The starting design is a 73-residue helical minibinder set against an SRPBCC family protein from Pseudomonadota. Its second and third helices meet a target strand and nearby loops, while the loop after helix 3 reaches further across the site. Every structure and effect on binding described here is computed rather than measured.

Target sequence: MIRLLALTMGAALALAPAAEAHGPPRLKLEMQQKLDATPDEVWTAIGRFDDMSWHPAIASLELTGDGSADQPETSTRVLHLKSDAGDPTITEVLSKWQPEKHCYAYRIEAVEVTVLPVTNYAATLCVKDEGGKAVVNWKGGFYRGYPNNEPPPELSDEAAIKAVTGVYQAGLDALAERFGKAE

Starting binder: MKEEILKKAKELFKKYSGEEVIINQETLLAIKKESKELYLILIEFNEEGYSQYYKNIDDFIKDFKKFYEKEEK

The binder's Q25, L29, K32 and Y39 gather around target E109, and its I23, Q25, N46 and Q52 meet target N120. The binder loop from Y50 to Y54 lies against target H22, Y143, P147 and N148. Each variant is made from, and compared with, the best design so far, called the reference.

## Positions 10 and 25

Binder K10, in helix 1, has no lasting target contact, while Q25, in helix 2, rests against target E109 and hydrogen-bonds to the backbone of target N120. Does predicted binding rise after K10E and Q25E?

No, it falls sharply, and the binder cannot be placed reliably. The pair makes the binder more negative, but without a trustworthy pose the cause stays open.

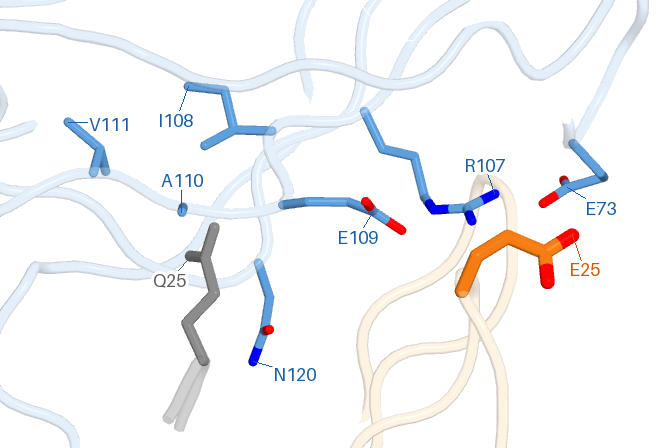
Q25E laid onto the earlier pose near target E109 and N120, with the old side chain gray, the new one orange and target residues blue. The close-ups each come from a single predicted structure, whose polar contacts are dashed; only those that persist from model to model count as bonds in the text.

## Positions 25 and 46

Binder N46, in helix 3, touches target N120 and bonds through its backbone to target Y143. In the model, does N46L, together with Q25E beside target E109, tighten or loosen the complex?

It tightens the complex, and this variant becomes the reference. E25 keeps the bond to target N120 and adds contact with target T119, while L46 now also lies against target Y143. Leucine may suit that aromatic neighbor, though either replacement could be responsible.

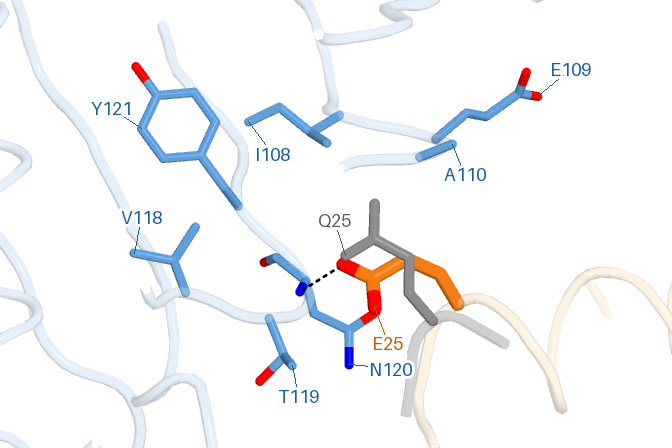
Q25E among target E109, T119 and N120.

## Positions 43, 50 and 52

Binder I43 leans on target R107, and the Y50 backbone bonds to target Y143. Binder Q52 hydrogen-bonds to target T119 and N120 and touches target Y143 and P147. Would a variant with I43F, Y50E and Q52Y be preferred over the reference?

No, the reference is predicted to bind far better. F43 reaches target A122, and Y52 reaches target P24 and R144, but both glutamine hydrogen bonds vanish and binder Y53 loses contacts. The larger rings may displace the loop.

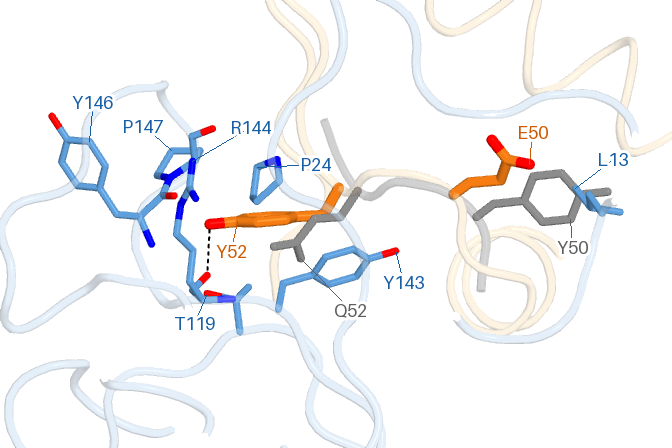
Q52Y and Y50E near target P24, T119, Y143 and R144.

## Positions 25, 28 and 47

Binder E25 sits against target E109 and T119, whereas L28 only grazes target N120, and E47 grazes target R26, R107 and A122. What happens with E25K, L28F and E47D?

Predicted binding gets weaker. D47 forms a salt bridge with target R26, but F28 gains nothing, and K25 loses its close fit and its bond to the target N120 backbone. That loss plausibly outweighs the new bridge.

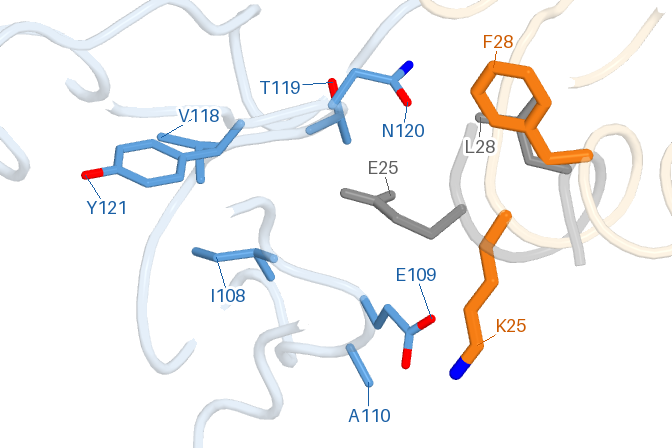
E25K and L28F near target E109, A110 and N120.

## Positions 28, 43 and 47

Binder L28 and E47 lie at the fringe of the interface, and I43 meets target R107. True or false: L28K, I43V and E47N together change predicted binding very little?

True, and the reference stays. K28 hydrogen-bonds to target N120, N47 does so to target R26, and V43 still meets target R107. The new bonds may only repay the cost of taking polar groups out of water.

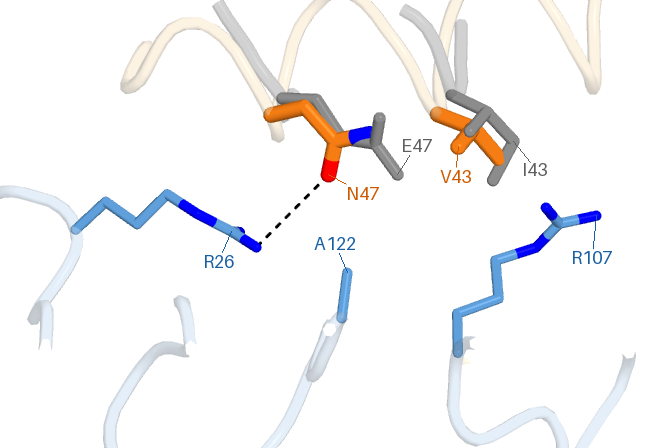
E47N and I43V beside target R26, R107 and A122.

## Positions 23, 55 and 56

In the binder's loops, the I23 backbone bonds to target N120, K55 touches target A21 and pairs with its backbone, and N56 has no regular partner. Does modelled binding rise after I23V, K55H and N56D?

No, it falls. The backbone bonds survive and H55 adds a bond to target E20, but binder I22 and Q52 leave target P147, and Y53 leaves target H22. A shift in how the loops sit may be the cost.

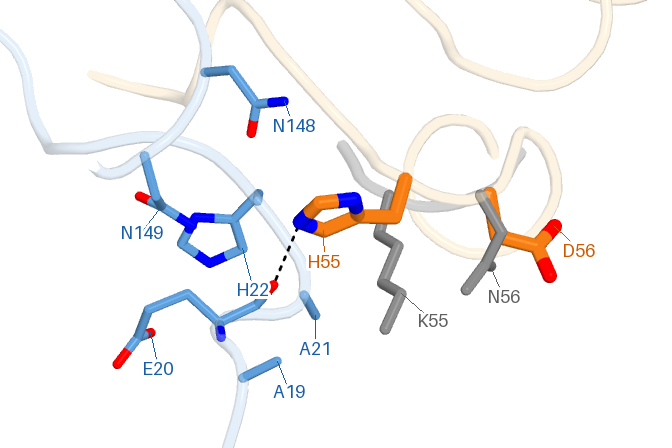
K55H and N56D near target E20, A21 and H22.

## Positions 32 and 53

Binder K32, in helix 2, forms a salt bridge with target E109. Binder Y53 pairs backbones with target G23 and nestles among target H22, P147, N148 and N149. In the model, do K32E and Y53H tighten or loosen the complex?

They loosen it greatly, leaving no dependable pose. Glutamate would face a like charge, and histidine would fill less space than tyrosine. Either could account for the result.

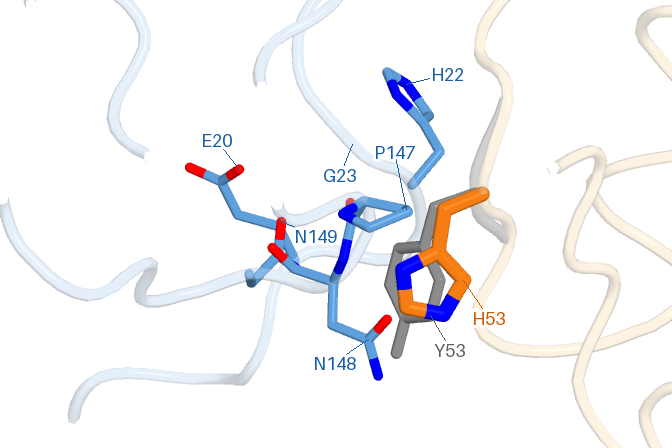
Y53H laid onto the earlier pose, with target H22, G23, P147 and N148.

## Position 23

Binder I23 holds target N120 through a backbone hydrogen bond. Would the I23L variant be preferred over the reference?

No, neither is predicted to bind better, so isoleucine stays. L23 makes the same bond, which probably cares little about the shape of the side chain.

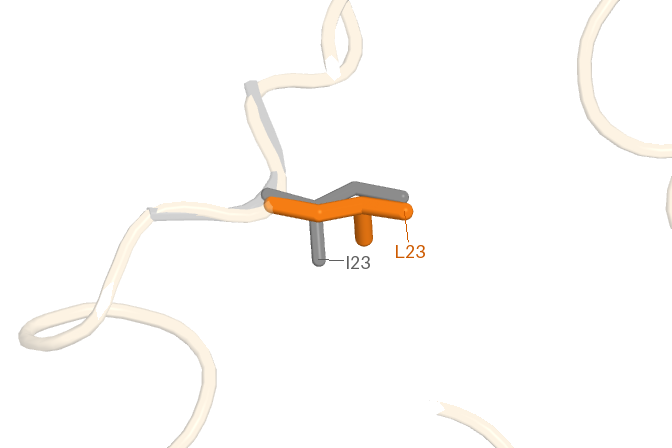
I23L, with no target residue near enough to draw.

## Positions 40 and 53

Binder L40, in helix 3, brushes target E73, while Y53 spans two target loops. What happens with L40F and Y53P?

Binding is expected to weaken. F40 settles against target E73, but P53 keeps only target P147 and N148. Proline lacks both the aromatic ring and a backbone NH, which may explain the lost packing and the lost bond to target G23.

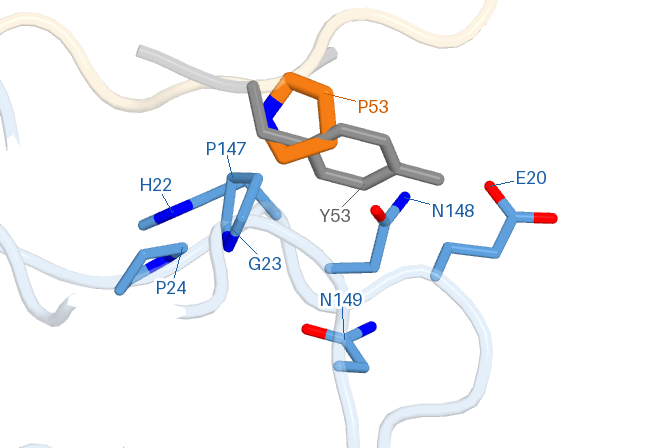
Y53P near target G23, P147 and N148.

## Positions 46 and 55

Binder L46 lies against target N120 and Y143, and K55 pairs backbones with target A21. True or false: L46V with K55F changes binding very little?

False, predicted binding deteriorates badly. The shorter V46 keeps its backbone bond to target Y143 but no longer packs there. F55 touches target E20 and A21 without the backbone pairing. Both losses could contribute.

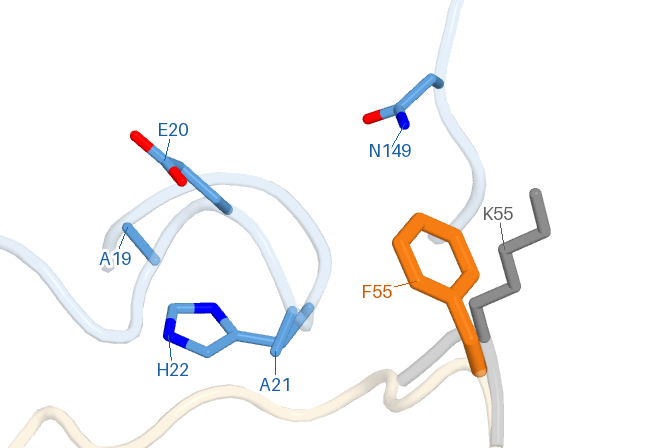
K55F beside target E20 and A21.

## Positions 22, 52 and 59

Binder I22 touches target P147, Q52 bonds to target T119 and N120, and D59, in helix 4, skims target A21. Does computed binding rise after I22N, Q52I and D59H?

No, it falls. N22 keeps its contact and H59 bonds to target E20, but the I52 side chain cannot hydrogen-bond, and binder S51, Y53 and Y54 all lose their packing against target H22. Glutamine may help position this loop.

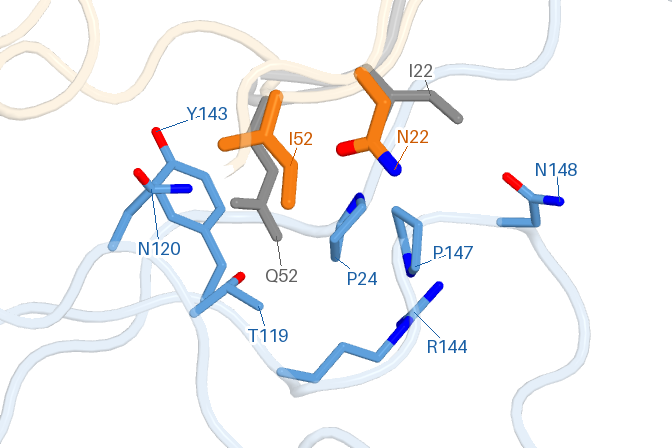
Q52I and I22N near target N120, Y143 and P147.

## Positions 10, 27 and 44

Binder K10, T27 and E44, in helices 1, 2 and 3, make no sustained contact with the target. In the model, do K10E, T27I and E44K tighten or loosen the complex?

They tighten it, and all three are carried forward. None of the new residues engages the target, so contacts do not explain the gain. The reference now holds both K10E and Q25E, the pair that fared so poorly at first, showing how much the surrounding sequence can matter.

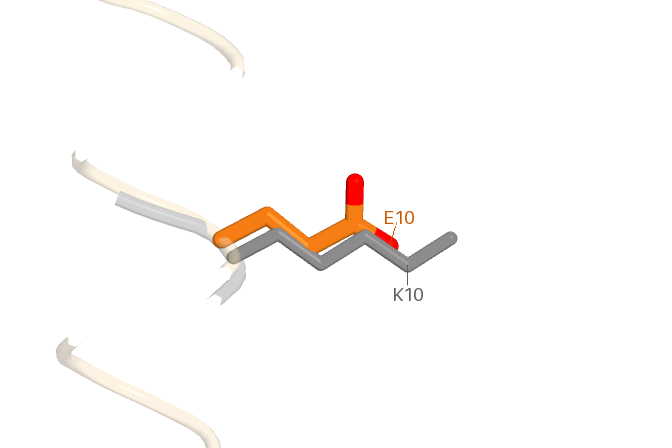
K10E, with no target residue close enough to show.

## Position 54

Binder Y54, in the loop, rests against target H22. Would the Y54N variant be preferred over the reference?

No, the reference is predicted to bind far better. N54 scarcely reaches target A21 and H22. This lone replacement isolates the position, and suggests that a small amide cannot supply the broad face that tyrosine offers the histidine.

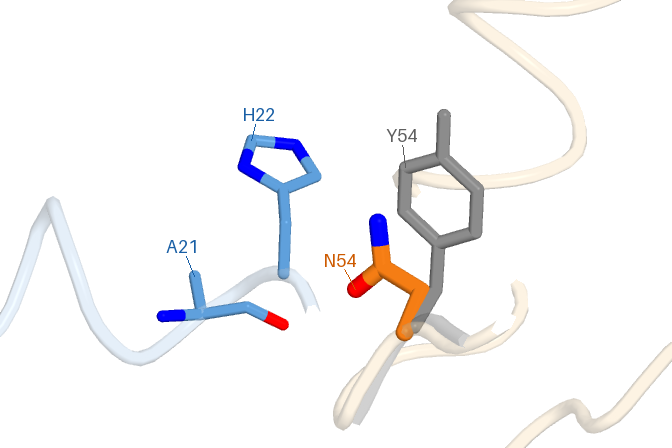
Y54N beside target A21 and H22.

## Position 46

Binder L46 contacts target N120 and Y143. What happens with L46Y alone?

Predicted binding improves, giving a new reference. Y46 keeps those contacts and adds both packing and a backbone hydrogen bond with target R26. Binder Y39 also gains contacts with target R107 and E109, though Q52 lets go of target T119 and P147. The ring probably spans this patch more fully than leucine.

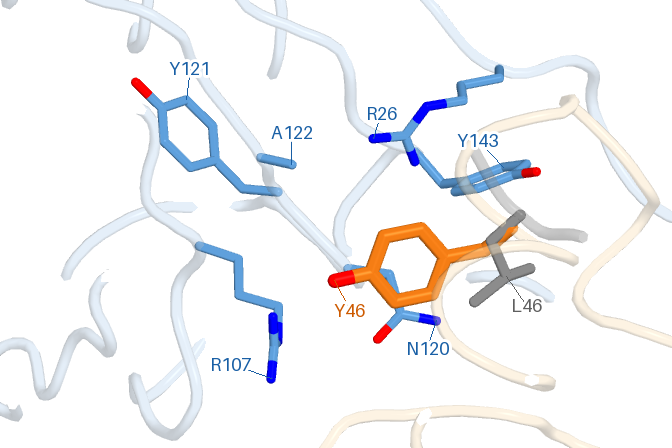
L46Y among target R26, N120 and Y143.

## Positions 43 and 51

Binder I43 meets target R107, while S51 touches target H22 and bonds to the target G23 backbone. True or false: I43Y with S51H changes binding very little?

False, modelled binding deteriorates sharply. Y43 still meets target R107, and H51 adds a bond to target H22 and contact with target P25. However, binder Y46 loses its packing with target R26 and its bond to target Y143, so the added bulk may unseat it.

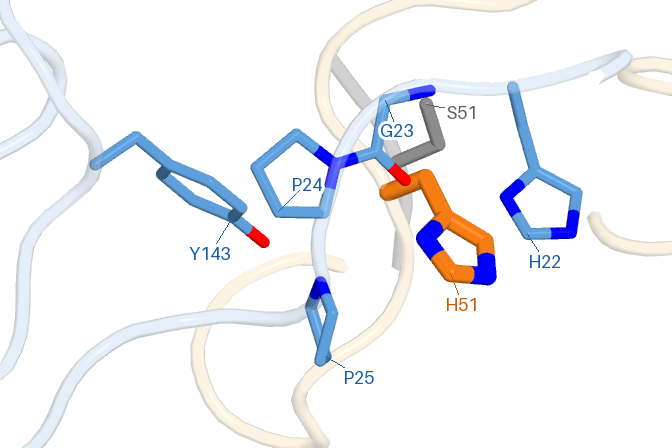
S51H near target H22, G23 and P25.

## Positions 25 and 52

Binder E25 and Q52 both hydrogen-bond to target N120, and E25 also touches target E109 and T119. Does predicted binding rise after E25D and Q52D?

No, it falls steeply. D25 keeps its bond but loses target T119, D52 loses its bond to target N120, and binder Y46 loses its bond to target R26. Aspartate may be too short at one or both positions.

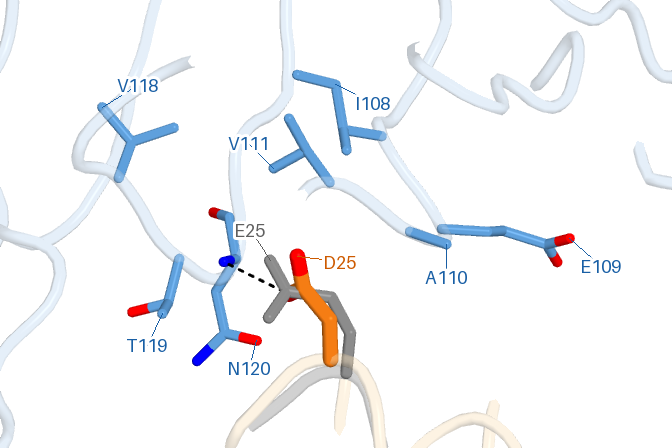
E25D near target E109, T119 and N120.

## Positions 32, 36 and 39

Binder K32 pairs with the charge of target E109. In helix 3, Y39 hydrogen-bonds to target R107 and E109, while K36 has no stable partner. In the model, do K32T, K36M and Y39W tighten or loosen the complex?

They loosen it severely, and the binder's placement becomes uncertain. Losing the lysine charge and the tyrosine hydroxyl around target E109 is a likely cause, though the three replacements cannot be separated.

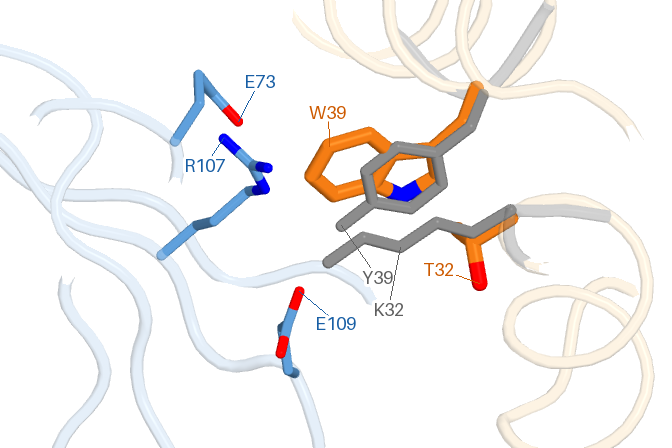
Y39W and K32T laid onto the earlier pose, with target E73, R107 and E109.

## What the target wants

The best design carries K10E, Q25E, T27I, E44K and N46Y, the last reached by way of leucine. It is predicted to bind far better than the start, with a confidently modelled interface.

Final binder: MKEEILKKAEELFKKYSGEEVIINEEILLAIKKESKELYLILIKFYEEGYSQYYKNIDDFIKDFKKFYEKEEK

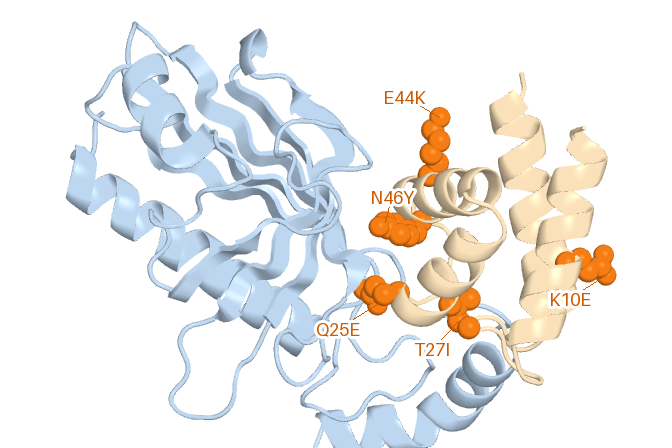
The final complex, with the target pale blue, the binder pale orange and side chains that differ from the start as orange spheres.

The predictions most clearly favor tyrosine at binder positions 46 and 54, each tested alone. The first spans target R26, N120 and Y143, and the second covers target H22.

Combined replacements give less direct support for the rest. They favor a positive K32 and a hydrogen-bonding Y39 facing target E109, glutamate's reach at binder position 25, a polar Q52 bonding to target N120, and an aromatic Y53 between target G23 and P147. Binder position 23 works through its backbone and accepts isoleucine or leucine, while position 43 appears to suit a compact aliphatic side chain against target R107.

The predictions argue against removing the binder's charge at 32, shrinking its rings at 53 and 54, replacing its glutamine at 52, or putting an aromatic ring at 43. New contacts often fail to improve predicted binding when established ones are lost along the way.